# Mutating a minibinder against a LysR substrate-binding domain

The target is a LysR substrate-binding domain-containing protein from Streptosporangiaceae.

Target sequence: MPSFVTALGDRRFDLALAYLPFGDQAAWDVVDARADRVVQVLTSAYAAPDGPRPPLPDRPRLILGWHPTGRWHTPEEVSAAALELAFSGDDAVLGVTRPWGDRPA

Starting binder: LHLPISPDPEYQRKALSKSIGKYPGKVELNGEIFEVEAVRIDDNGNTYKLLRDPKTDIYLAAKFDKNNRLKFFIFFLKLR

Structure prediction before any mutation:
């Protein structure tokens, strides 16, 4: 992640939509520093009762659950939800996260 | 605008980048063509690409593992 710091330089953006499932806090902090609005796109693990805290607690988050029919959402469905959240500014869950045993493979 | 974001393992397995040119390079990701702004490779073989969509001026920062599987990305919209 630090390798992007040099390439980005002083650039600032109006919006960042970040999906960093394997990113550390330093990666999230780079995103936070470079955009007025940030949407954290997070895996369903963040919906567990003892799951990790959102990396940017002051930024809206979209938790990627699963479709009630038992499938993962398409990139198109995820994109629509992320963009909608970027404008609303409210935390959201796409689909469902319970019961946990129904989570698709 | 189609962001290449999905928790589906089938999508993750298919999310590979392809170079289609040399300096300035171009990359096709999920049917979209991006211009390569920067490439870095770490000691573990992970590739970090900063990409720009020339049609919309959207930036994509993406990490690929040594098997060229997409690990994360950040879309940046509107440069000021």
């Amino acid at each position: 992640m630090p390798s992007f710091v040099t390439a980005l330089g002083d650039r600032r953006f109006d919006l960042a939509l970040a999906y960093l499932p394997f990113g550390d806090q330093a990666a999230w902090d780079v995103v936070d520093a470079r955009a007025d609005r940030v949407v954290q796109v997070l895996t369903s693990a963040y919906a567990a009762p003892d799951g990790p805290r959102p990396p940017l607690p002051d930024r809206p988050r979209l938790i990627l659950g699963w479709h009630p029919t038992g499938r993962w959402h398409t990139p198109e469905e995820v994109s629509a939800a992320a963009l909608e959240l970027a404008f609303s500014g409210d935390d959201a869950v796409l689909g469902v996260t319970r019961p946990w045993g129904d989570r698709p493979a | 605008l189609h962001l290449p974001i999905s928790p589906d393992p089938e999508y993750q397995r298919k999310a590979l980048s392809k170079s289609i040119g040399k300096y300035p390079g171009k990359v096709e990701l999920n049917g979209e063509i991006f211009e390569v702004e920067a490439v870095r490779i770490d000691d573990n073989g992970n590739t970090y690409k900063l990409l720009r969509d020339p049609k919309t001026d959207i930036y994509l920062a993406a990490k690929f593992d040594k098997n060229n599987r997409l690990k994360f990305f950040i879309f940046f919209l509107k440069l000021r």

Every structure and binding outcome here comes from prediction, and none from experiment.

## E37→L

Problem: What happens when leucine replaces a glutamate on the binder's second strand?

Solution: Predicted affinity is essentially unchanged, so the starting design remains the running best. E37 only grazes target R11, and leucine finds no lasting partner, so there seems little to lose or gain.

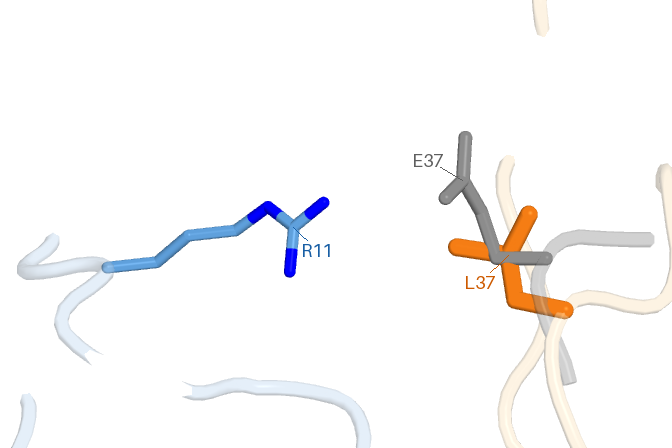
E37→L beside target R11, with the old side chain gray, the new one orange and the target's residues blue. These views use one predicted model apiece and draw its polar contacts as dashes; the text follows the consensus of the predictions, so the two can differ.

## D8→N and R40→E

Problem: How does the binder fare with one charge neutralized in its N-terminal loop and another reversed on strand 2?

Solution: The mutant scores above the start and becomes the running best. N8 lies against target W72 and E40 against target S3, as their predecessors did. Binder F72 gains target A27, while binder I5 and S6 lose contacts. These shifts do not clearly explain the gain, and neither mutation can be credited alone.

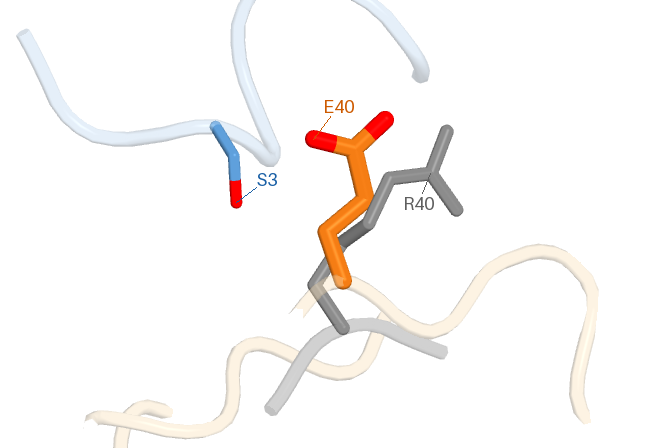
R40→E beside target S3.

## E40→G and Y59→P

Problem: What do a glycine in strand 2 and a proline in strand 4 do to the binder?

Solution: Predicted affinity decreases sharply, and no reliable bound arrangement emerges. In the running best, E40 touches target S3, while Y59 hydrogen-bonds to target R11 and rests on target F13. Both side chains are now gone. Glycine and proline also tend to destabilize strands, so the fold itself may suffer.

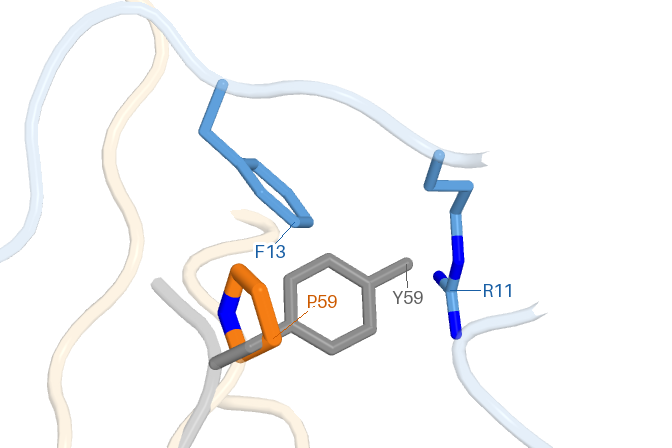
Y59→P with target R11 and F13.

## L50→R and K71→G

Problem: Suppose binder strand 3 gains a positive charge and strand 5 loses one. What follows?

Solution: This mutant is expected to be a weaker binder. L50 touched target A7 and L8. Arginine keeps A7 and hydrogen-bonds to its backbone, but loses L8 and approaches the positive target R11. Glycine gives up the lysine's contact with target F22. Either repulsion or lost packing could be responsible.

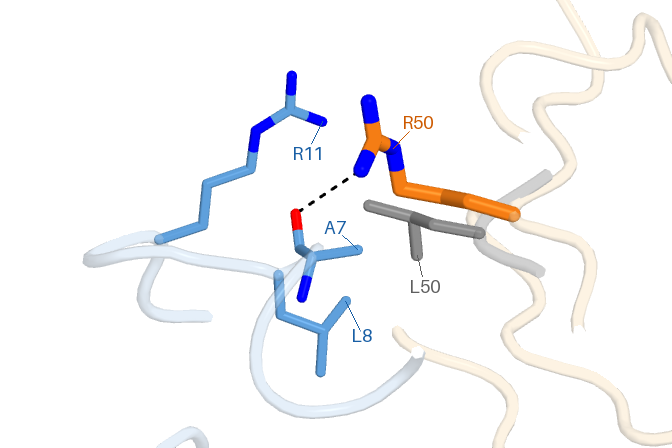
L50→R with target A7, L8 and R11.

## P9→H and F76→N

Problem: How does the binder respond to histidine in helix 1 and asparagine in strand 5?

Solution: It scores far below the running best and cannot be placed on the target with confidence. P9 only brushed target Y19, whereas F76 nestled among target L8, F13 and A16. A small polar side chain probably suits that hydrophobic patch poorly, though the histidine may contribute.

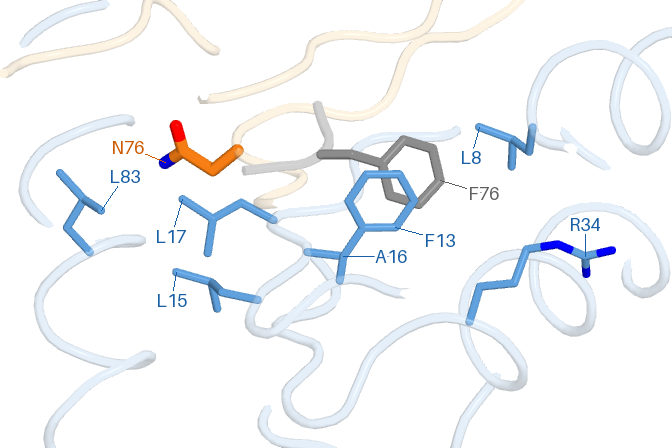
F76→N amid target residues including L8, F13 and A16.

## K49→L and L77→F

Problem: What comes of leucine on binder strand 3 together with an aromatic ring on strand 5?

Solution: Predicted affinity increases, and both mutations are carried forward. F77 preserves the backbone hydrogen bonds to target D14 and L15, and extends side-chain contact from target L15 to L17. Position 49, previously without a stable partner, just reaches target F4. Broader hydrophobic coverage by the ring is a plausible cause, but its effect is not isolated.

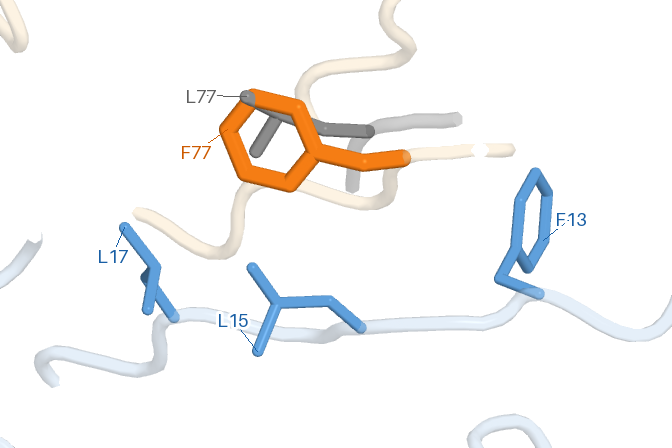
L77→F with target F13, L15 and L17.

## L50→R

Problem: What does arginine at this strand 3 position do as the only mutation?

Solution: The mutant is expected to be a much weaker binder. Leucine spans target F4, A7 and L8, while arginine retains only A7. Binder S6 and E40 also lose hydrogen bonds to the target backbone. In this sequence, apparently, nothing makes up for those losses.

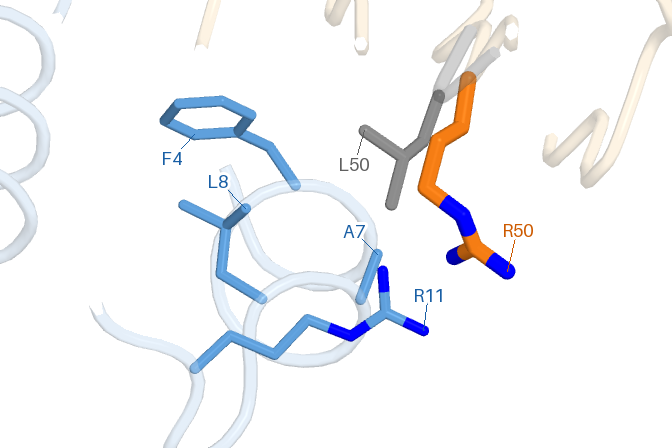
L50→R with target F4, A7, L8 and R11.

## L1→Q

Problem: Does it matter whether the binder's first residue is hydrophobic or polar?

Solution: The mutant scores about level with the running best, and L1 stays. Leucine leans on target L83, whereas glutamine only skims target S79 and L83. Chain ends are often mobile, which may make this contact dispensable.

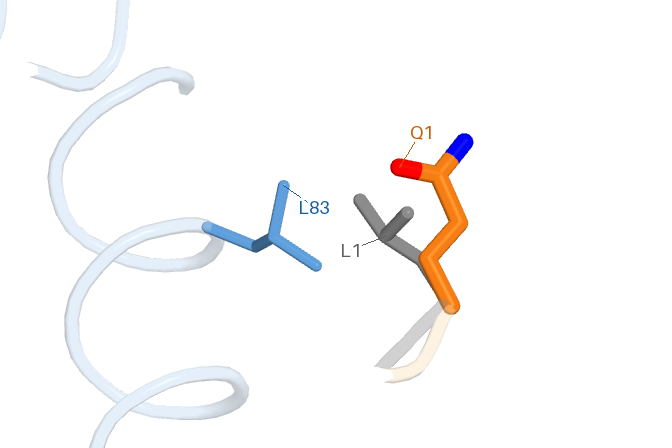
L1→Q beside target L83.

## K71→S and R80→L

Problem: What is the effect of removing positive charges from binder strand 5 and the C terminus?

Solution: Predicted affinity decreases. K71 met target F22 through both packing and a backbone hydrogen bond, but serine makes only glancing contact. R80 formed a salt bridge with target D14, which leucine cannot replace. Either loss could matter.

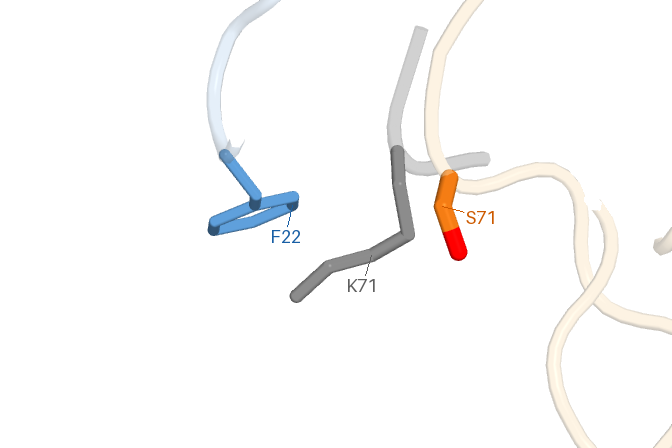
K71→S beside target F22.

## A15→I and K71→G

Problem: Where does the binder stand with a larger side chain in helix 1 and none at position 71 on strand 5?

Solution: It scores above the running best and takes its place. Neither alanine nor isoleucine at 15 holds a target contact. G71 loses the hydrogen bond to target F22 and only brushes target Y19 through F22. The contacts do not explain the gain, but they suggest that the lysine's hold on F22 is not essential.

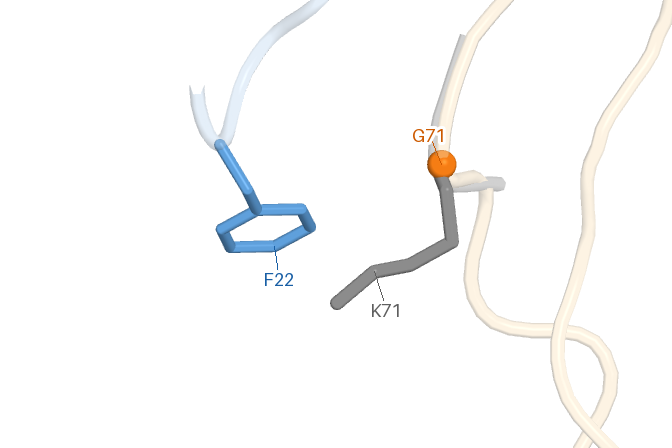
K71→G beside target F22.

## L50→Y and Y59→F

Problem: What if binder strand 3 acquires a tyrosine while the one on strand 4 loses its hydroxyl?

Solution: A weaker binder is expected. Y50 keeps leucine's contacts with target F4, A7 and L8 and adds a hydrogen bond to target R11. F59 stays on target F13 but loses both its bond and its packing with R11. The new bond may be a poor substitute for the old.

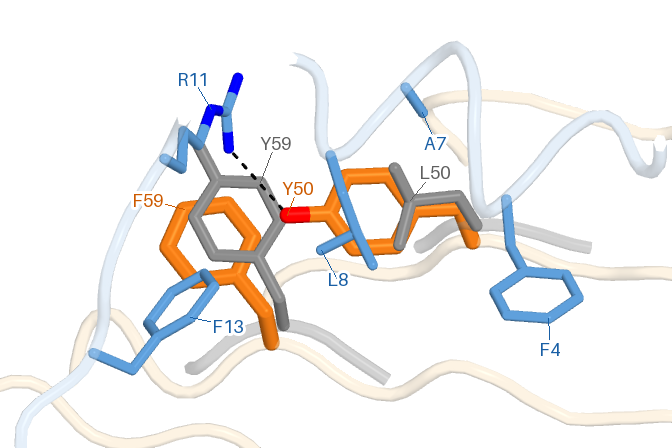
L50→Y and Y59→F with target F4, A7, L8, R11 and F13.

## S6→T and F76→V

Problem: How do β-branched residues in the binder's N-terminal loop and strand 5 affect the prediction?

Solution: Predicted affinity decreases steeply. V76 still touches target F13 and A16 but no longer reaches L8. Position 6 trades a hydrogen bond to target H73 for one to target Y19, and binder Q12 and E40 lose hydrogen bonds. Valine may underfill the hydrophobic patch, although the two effects cannot be separated.

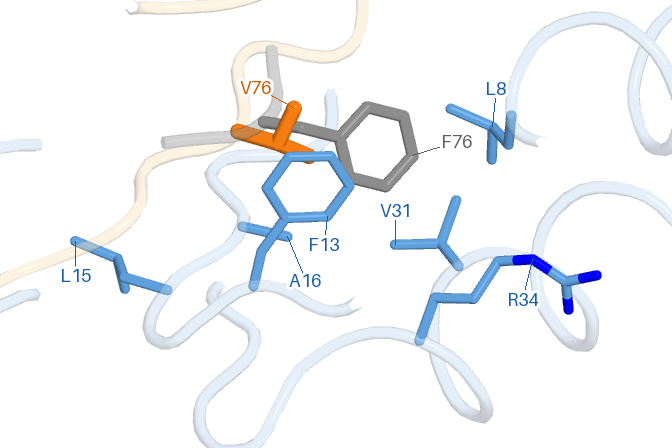
F76→V amid target residues including L8, F13 and A16.

## F75→M

Problem: What changes when flexible methionine replaces a rigid ring on binder strand 5?

Solution: The mutant scores below the running best. Both residues make the same backbone hydrogen bond with target L17, but binder Y59 loses its bond to target R11. The effect may be indirect, with the ring helping to hold the sheet in position.

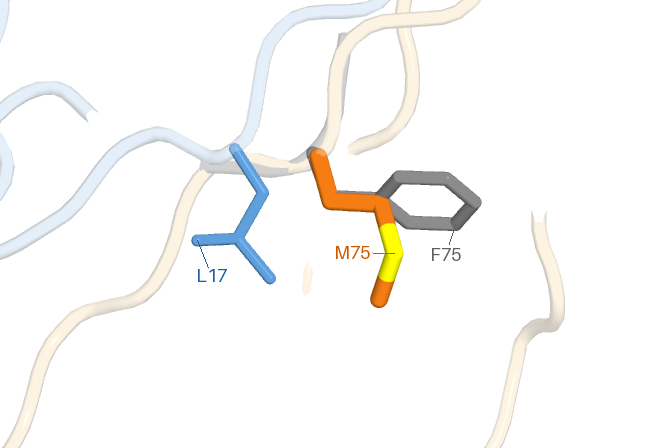
F75→M beside target L17.

## N8→V and L50→S

Problem: A binder loop position turns hydrophobic, and a strand 3 position turns small and polar. What is the result?

Solution: Expected binding is far weaker. V8 lets go of target W72, and neighboring binder residues S6 and P7 lose contacts too. S50 scarcely reaches target F4 and A7 and misses L8. Two separate parts of the interface seem to loosen at once.

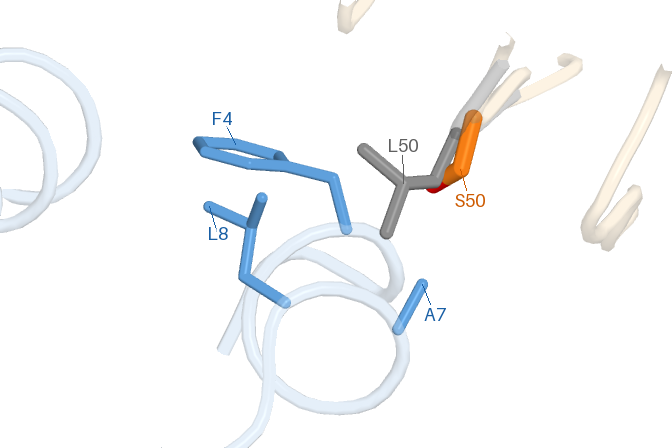
L50→S with target F4, A7 and L8.

## L50→R alongside I15 and G71

Problem: How does arginine on strand 3 fare in a binder that now carries I15 and G71?

Solution: Predicted affinity increases, making this mutant the running best. Of leucine's partners, target F4, A7 and L8, arginine again keeps only A7. This time, however, binder F72 gains target M1, and binder I74 and F76 gain target F4. That packing may outweigh the loss of binder Y48's contact with F4 and of hydrogen bonds from binder S6 and Q12. The same mutation scored far lower before A15→I and K71→G, so its effect depends on the surrounding sequence.

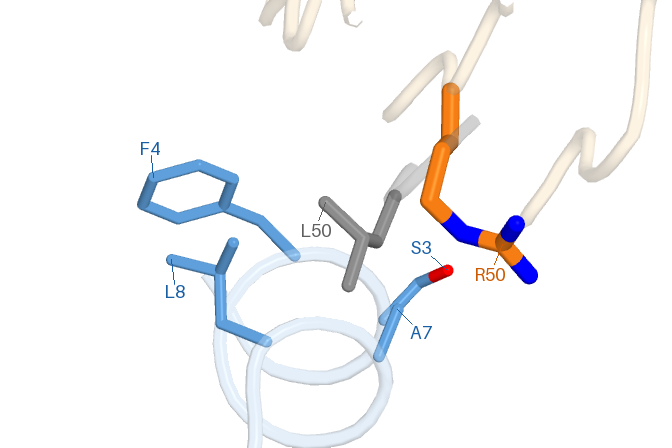
L50→R with target S3, F4, A7 and L8.

## F76→L

Problem: What happens if this binder position on strand 5 stays hydrophobic without being aromatic?

Solution: The mutant scores far below the running best. Leucine retains target L8, F13 and A16 but loses F4. Binder A61 also loses target F4, and binder F72 loses target M1, though binder S6 and Y48 pick up contacts. This single mutation isolates position 76 and suggests that the ring's size and shape matter beyond hydrophobicity.

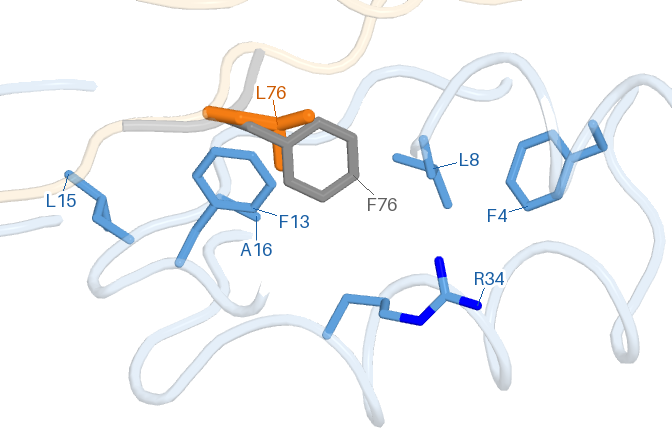
F76→L amid target residues including F4, L8, F13 and A16.

## R50→Y and L70→P

Problem: What do tyrosine on binder strand 3 and proline in the loop before strand 5 do together?

Solution: Predicted affinity decreases greatly. Y50 keeps target A7, adds L8 and hydrogen-bonds to target R11, while binder Y59 loses its own bond to R11. P70 gives up leucine's contact with target Y19 and only grazes target F22. The tyrosines may compete for R11, or proline may distort the approach to the strand.

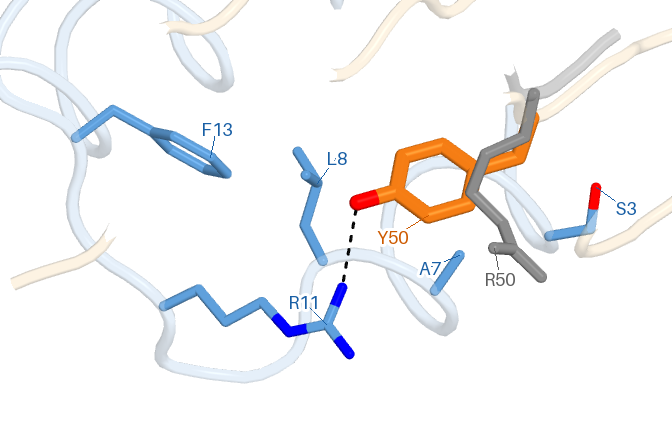
R50→Y with target S3, A7, L8, R11 and F13.

## The final design and what the target favors

The best design overall carries D8→N, A15→I, R40→E, K49→L, L50→R, K71→G and L77→F. It scores far above the start, with a confidently predicted interface.

Final binder: LHLPISPNPEYQRKILSKSIGKYPGKVELNGEIFEVEAVEIDDNGNTYLRLRDPKTDIYLAAKFDKNNRLGFFIFFFKLR

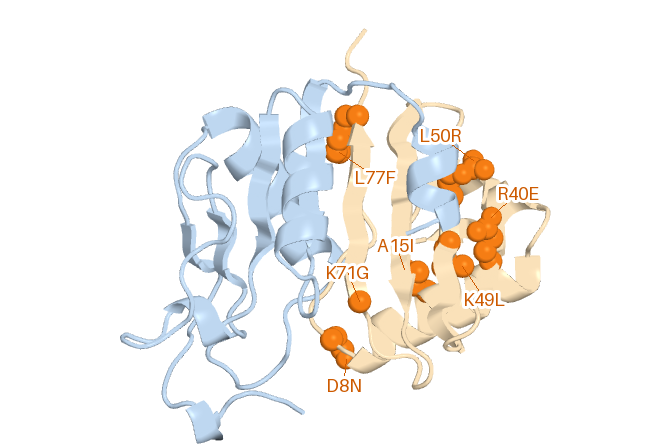
The final complex, with the target pale blue, the binder pale orange and side chains that differ from the start as orange spheres.

The predictions favor a binder strand that pairs with the target's backbone, with F73, F75 and F77 hydrogen-bonding to target Y19, L17, L15 and D14. Large hydrophobic side chains suit this strand. Binder I74 covers target F4, A18, L20 and V31, and binder F76 fits among target F4, L8, F13 and A16. Phenylalanine is preferred to methionine at 75 and strongly preferred to leucine at 76, while its support at 77 comes from a paired mutation.

Around that strand, the favored designs keep tyrosine at binder position 59 to meet target R11 and F13, glutamate at 40 to hydrogen-bond with target S3, and leucine at 70 against target Y19. In the binder's N-terminal loop, S6 rests on target P75, and P7 and N8 rest on target W72. Binder positions 1 and 37 tolerate the substitutions tried.

The predictions argue against shrinking F76 and, less directly, against breaking Y59's hydrogen bond or placing proline at 59 or 70. At binder position 50, they favor leucine in the earlier sequences and arginine only once the other retained mutations are present, so that choice is best judged in the design that will carry it.